A binder for this site on a BrnT family toxin from Actinomycetes has to cover nonpolar strand residues while accommodating the charged side chains and exposed backbone around them. Burying the former is generally favorable, but burying the latter costs energy unless the binder replaces the water they lose. All structures and binding effects here are model predictions, and experiments might disagree with them.

Target sequence: MGYEWAPSLLDKLAGIEAYEVRQVLEEKRPRLPRPAVGGDGVQVLTVWGRTRAGRRLIVVLRPTDNDLDWLIVGAREMTADQAAEYDRWEADRG

Starting nanobody: QVQLQESGGGLVQPGGSLRLSCAASGRTFNFFAASWFRQAPGKEREFVAVALFVPVPRFYADSVQGRFTVSRDDAKNTVYLQMNSLKPEDTAVYYCAIYGNRGSPKAAEYWGQGTQVTVSA

Modelled complex:
Amino acid sequence: MGYEWAPSLLDKLAGIEAYEVRQVLEEKRPRLPRPAVGGDGVQVLTVWGRTRAGRRLIVVLRPTDNDLDWLIVGAREMTADQAAEYDRWEADRG
Amino acid sequence: QVQLQESGGGLVQPGGSLRLSCAASGRTFNFFAASWFRQAPGKEREFVAVALFVPVPRFYADSVQGRFTVSRDDAKNTVYLQMNSLKPEDTAVYYCAIYGNRGSPKAAEYWGQGTQVTVSA
């Protein structure tokens, strides 16, 4: 799978580094891909996961014209409620 | 109400292939995505594959990339998982889920009951 950065996104990632986003998307840790609808009504794929340091992020992907290539359009830390939901998912995996 | 029925599981030799089906029935509902998860006995449930349907991109777990393909037959309200080059480590109960267009990230999710896949010599 390939990933492209949305224009100017790296300038807008408040407190999140590009390498942290890549750690969620490309490293062999558990990930929870979740289809969703963005605030603009557009269908997206959210990827919930941890960085190497254990930081909980949600990365937002939009489709491209290529069926295996994704556009990275956002990344943020999980809120407290989202982190609790994600932690339950991690615990329920076993 | 949407009901999901998985099928196509079974016993297969290493290197073999299976095609799982997930048929949606009941109240008609426009869904925009489907996913597959799996869980082996004594192991963590894990993501396998997801498809968005418009446009048609796919996202796969690293362990199945290049071997598994998720697809859809809109006329039958059915999602498929084509599994090729199967390995013993693919042995698990496979679950499908479908997603309705109902906001983020708590879109309506409907889950099947699972179908067993066993890869053994």

Numbering is sequential along each chain and follows no antibody scheme. Every change is in the nanobody, and each mutant is compared with the template, the best design so far.

## Mutant 1

F59Y + A107V is predicted to strengthen binding. In CDR2, Y59 keeps most of the phenylalanine's packing, including target M1, Y3, P33, L45, L61 and W70, and adds hydrogen bonds to target Y3 and R31. Tyrosine plausibly suits a nonpolar pocket with a polar rim. In CDR3, V107 rests against target A36, whereas alanine only grazed target P35. Both changes enter the template.

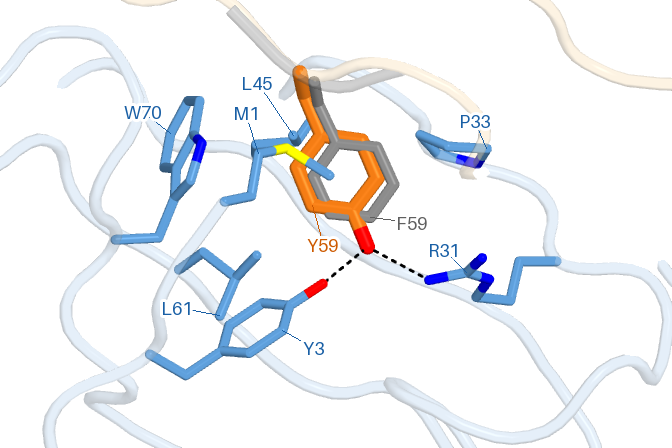
F59Y beside target Y3, R31 and W70, with the old side chain gray, the new one orange and target residues blue. Throughout, dashed lines are the polar contacts of just the one model drawn; the discussion ignores those that don't recur across predictions.

## Mutant 2

A33M + V50Y is predicted to weaken binding greatly, and no reliable complex emerges. In the template, A33 of CDR1 and V50 of CDR2 both lie against target P35, with V50 also reaching target L45. Larger side chains may not fit this close approach.

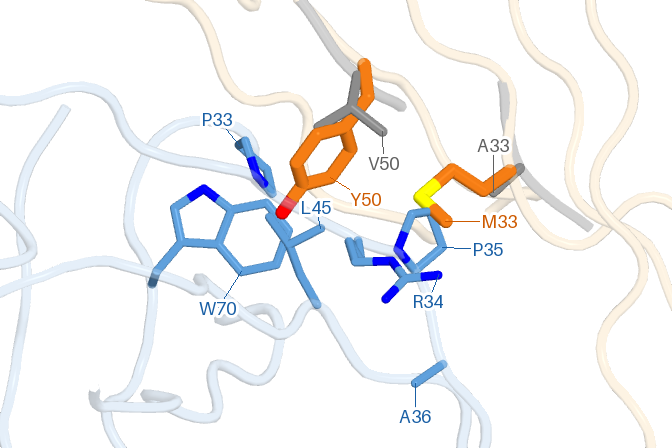
V50Y and A33M overlaid on the template's pose, near target P35 and L45.

## Mutant 3

With Y99D + S104R, a large loss of binding is predicted, and the model cannot place the nanobody with confidence. Both CDR3 residues had roles: Y99 covered target P35, and S104 hydrogen-bonded to the backbone of target G38. Aspartate is a poor partner for a proline ring, and arginine may be too long to replace serine.

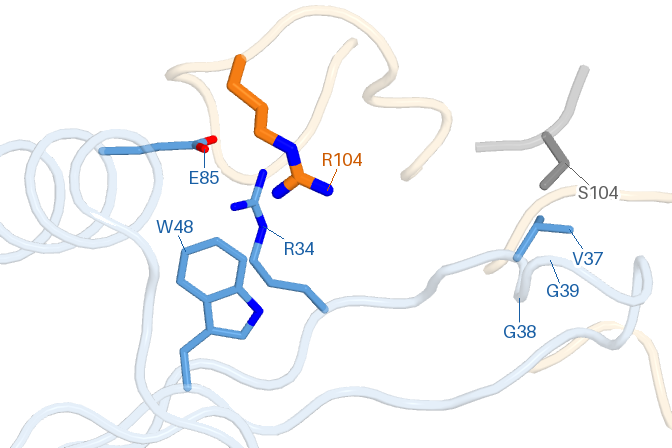
S104R overlaid on the template's pose, near target V37, G38 and G39.

## Mutant 4

Y99L + S104T is also predicted to weaken binding sharply, leaving the pose uncertain. These gentler changes keep position 99 nonpolar and preserve a hydroxyl at 104. Target P35 may need the shape of tyrosine, although threonine's extra methyl could also interfere.

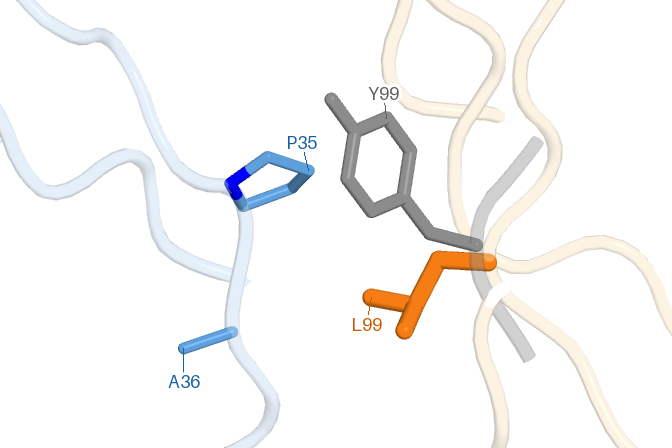
Y99L beside target P35 and A36.

## Mutant 5

Predicted binding weakens with Y59F + V107L. F59 still fills the pocket but cannot hydrogen-bond to target Y3 or R31. L107 gives up valine's contact with target A36, and the bond from binder S104 to target G38 disappears. Either change could be responsible.

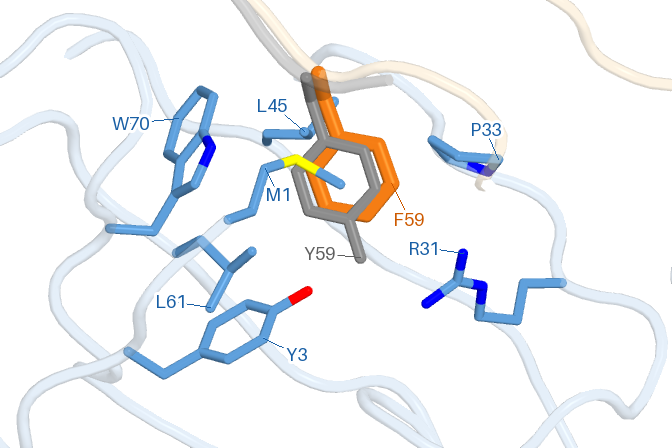
Y59F among target Y3, R31, L45 and W70.

## Mutant 6

R58L + Y59M is predicted to weaken binding. Leucine keeps a backbone hydrogen bond to target W70 but loses arginine's salt bridge and backbone bond to target D67. Methionine lacks tyrosine's hydrogen bonds and no longer reaches target P33 or L61, so polar pairing and packing both diminish.

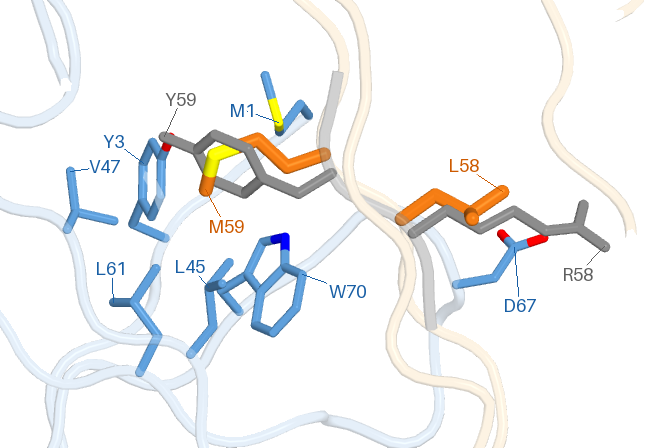
Y59M and R58L near target Y3, L45, D67 and W70.

## Mutant 7

For Y99N + V107L, the prediction is much weaker binding, with no dependable pose. A small polar amide replaces the ring on target P35, and a longer side chain replaces the valine on target A36. Since V107L left the complex intact in mutant 5, Y99N is the likelier cause.

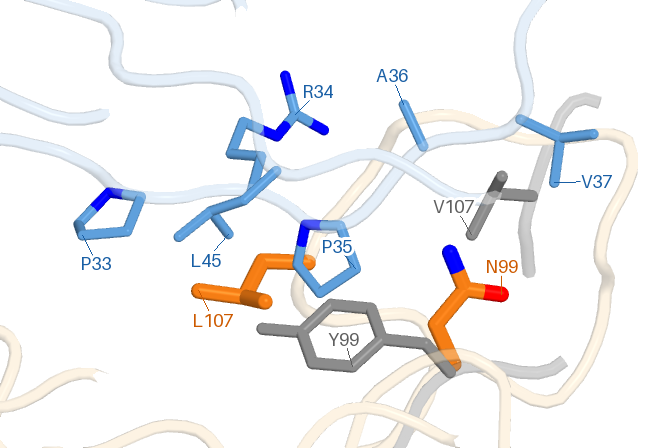
V107L and Y99N overlaid on the template's pose, near target P35 and A36.

## Mutant 8

L52D + Y59R is predicted to weaken binding severely, and the complex is unresolved. L52 in CDR2 lay against target P35, P63 and W70, while Y59 filled its pocket. Both changes put charge on largely nonpolar surface, probably at a high cost in lost hydration.

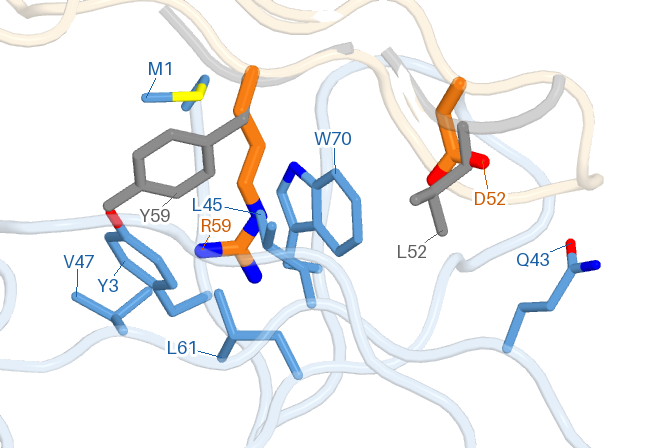
Y59R and L52D overlaid on the template's pose, near target L45, L61 and W70.

## Mutant 9

Binding is predicted to weaken greatly with F32Y + Y59E, which yields no convincing pose. F32 in CDR1 covered target P35, A36, V37 and Q43, and an added hydroxyl might crowd them. The more obvious liability is a carboxylate replacing the ring beside target L45 and L61.

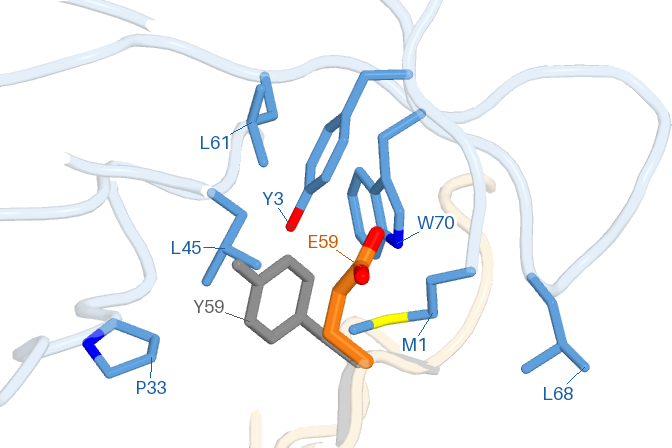
Y59E overlaid on the template's pose, among target Y3, L45, L61 and W70.

## Mutant 10

L52F + P105N is predicted to strengthen binding greatly. F52 retains target P35 and W70 and, though it leaves P63, gains Q43, V44 and L45. In CDR3, N105 only brushes target V37, G38 and G39, much as proline brushed V37. The broader ring is thus the likelier source of the gain, although framework contacts also shift, with binder R45 now meeting target W89. This mutant becomes the template.

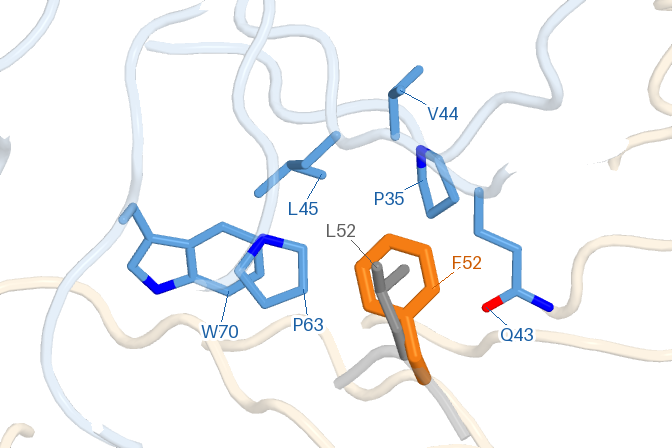
L52F against target P35, Q43, V44, L45 and W70.

## Mutant 11

A large drop in predicted binding follows P57Y + Y99L, and the pose is unreliable. Compact P57 in CDR2 sat against target P63 and W70, where tyrosine may be too bulky. However, Y99L also removes the ring from target P35, which could suffice.

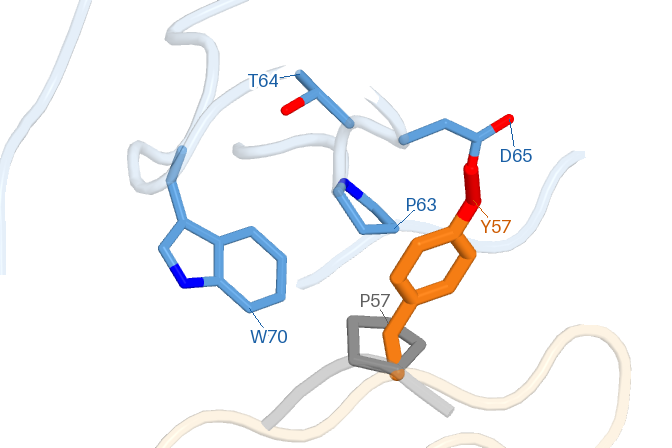
P57Y near target P63, T64, D65 and W70.

## Mutant 12

A33L + N105I is predicted to weaken binding substantially, with no settled complex. N105 made only glancing contact with target residues 37 to 39, whereas A33 lay directly on target P35. As in mutant 2, crowding at position 33 is a reasonable suspicion.

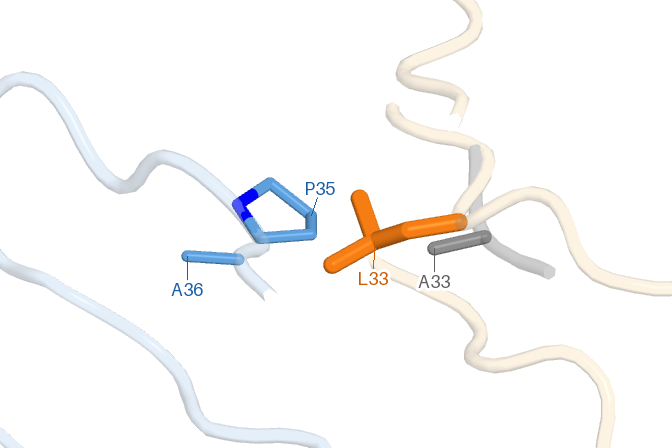
A33L overlaid on the template's pose, beside target P35 and A36.

## Mutant 13

F52Y + Y99F only adds one hydroxyl and removes another, yet it is predicted to weaken binding greatly and gives no trustworthy pose. Y52 might bury an unpaired polar group near target V44 and L45. Y99's packing on target P35 does not explain why its hydroxyl would matter.

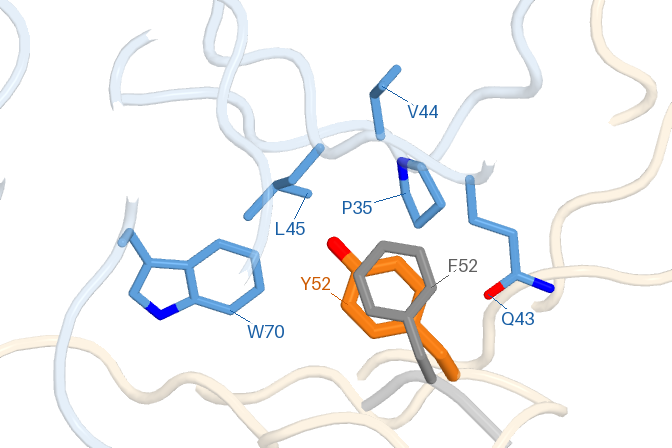
F52Y overlaid on the template's pose, near target P35, V44, L45 and W70.

## Mutant 14

P57N + K106E is predicted to strengthen binding. N57 keeps proline's contacts with target P63 and W70, adds D67, and hydrogen-bonds to W70 and the backbone of target T64, N66, L68 and D69. An amide can both donate and accept hydrogen bonds, which suits exposed loop backbone. In CDR3, K106 had no stable contact and E106 merely skims target V37, so N57 probably contributes more. The template takes both changes.

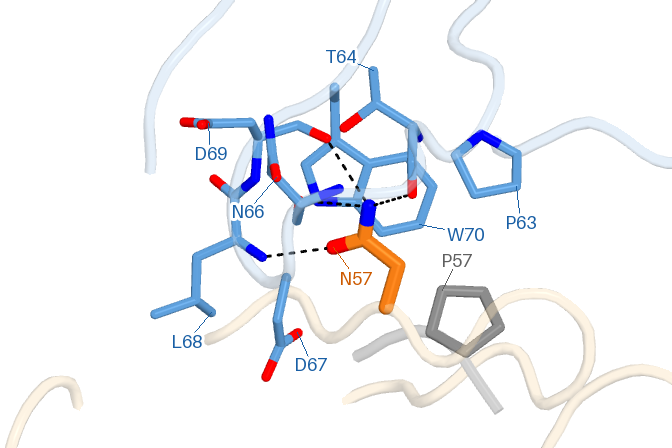
P57N beside target T64, N66, L68, D69 and W70.

## Mutant 15

Weaker binding is predicted for Y59M + N105L. Methionine loses the hydrogen bond to target Y3 and the packing on target L61. L105 sits loosely along target residues 37 to 41, whereas N105 had settled against G39. The salt bridge from binder D62 to target R31 is lost too, as with M59 in mutant 6.

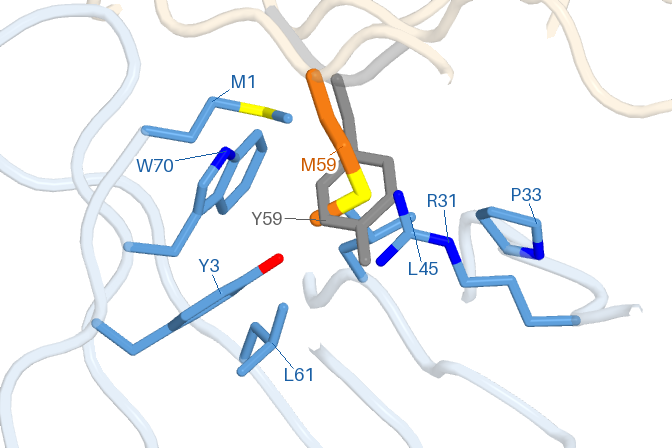
Y59M among target Y3, R31, L45 and L61.

## Mutant 16

N57F + Y99L is predicted to weaken binding drastically, and the nanobody finds no clear position. A phenyl ring cannot reproduce the amide's hydrogen bonds to the target's 64 to 69 segment. Y99L again confounds the comparison by removing the ring over target P35.

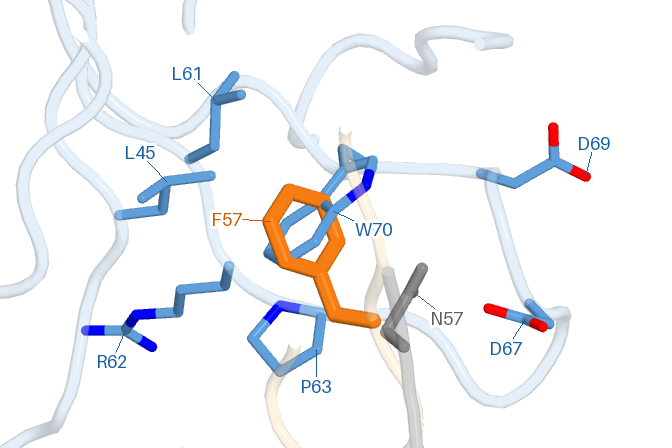
N57F overlaid on the template's pose, near target P63, D67, D69 and W70.

## Mutant 17

With R58T + Y59F, binding is predicted to weaken. Threonine hydrogen-bonds to target D67 but cannot form arginine's salt bridge, and F59 packs well but loses the bond to target Y3. Neighboring binder N57 also trades its bonds to target L68 and W70 for one to D67.

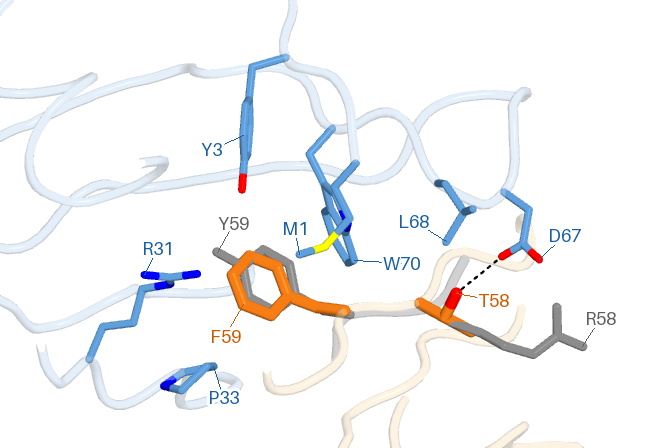
Y59F and R58T near target Y3, D67 and W70.

## Mutant 18

F52H + N101I is predicted to weaken binding considerably, and the pose shifts. Of phenylalanine's partners, histidine retains only target W70, suggesting that a smaller, polar ring fits this patch poorly. In CDR3, I101 loses asparagine's light touch on target V37, G41 and Q43. Binder N57 also loses its bonds to target T64 and N66.

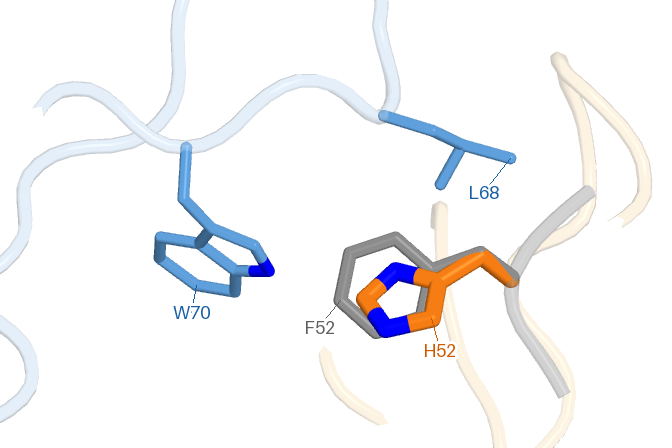
F52H near target L68 and W70, with the template overlaid on the new pose.

## Mutant 19

A33P + Y59R is predicted to weaken binding greatly, leaving no credible pose. Proline may distort the binder backbone next to target P35, while arginine again brings charge into the pocket lined by target L45, L61 and W70.

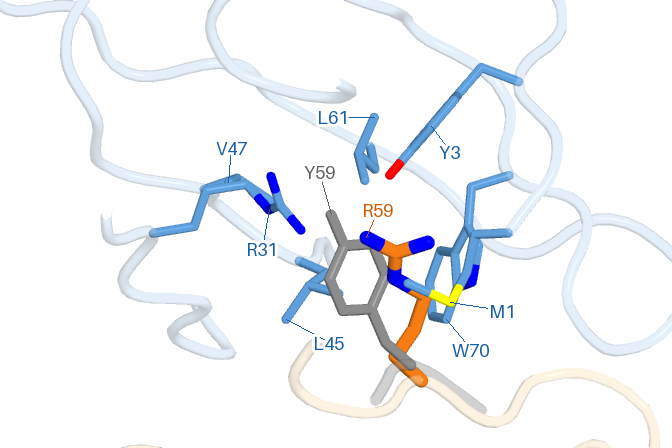
Y59R overlaid on the template's pose, among target Y3, L45, L61 and W70.

## What the target asks of a binder

The best design is mutant 14, which carries L52F + P57N + F59Y + P105N + K106E + A107V. Its interface is modelled with confidence, and it is predicted to bind far more strongly than the starting nanobody.

Final nanobody: QVQLQESGGGLVQPGGSLRLSCAASGRTFNFFAASWFRQAPGKEREFVAVAFFVPVNRYYADSVQGRFTVSRDDAKNTVYLQMNSLKPEDTAVYYCAIYGNRGSNEVAEYWGQGTQVTVSA

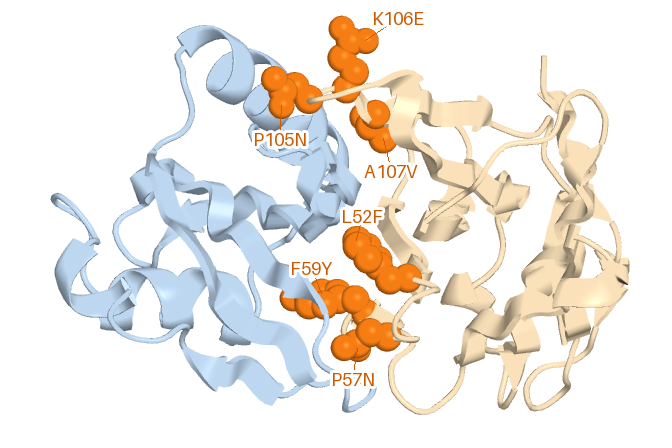
The final complex, with the target pale blue, the binder pale orange and side chains that differ from the start as orange spheres.

The predictions favor an interface centered on CDR2. Binder position 52 does best with phenylalanine across target P35, V44, L45 and W70, and position 59 with tyrosine, which fills the adjacent pocket and hydrogen-bonds to target Y3. Between them, a small amide at 57 pairs with target loop backbone, and arginine at 58 pairs with target D67.

Around target P35, the predictions favor keeping binder F32, a small A33 and Y99. Every mutant that altered one of these lost its pose, although each carried a second change. Binder positions 105 to 107 lie at the edge, where their contribution is less clear.

The changes to avoid are charge at 52 or 59, added polarity at 52, bulk at 33, 50 or 57, and replacement of either R58 or the tyrosines at 59 and 99. Because all changes came in pairs, these preferences remain inferences.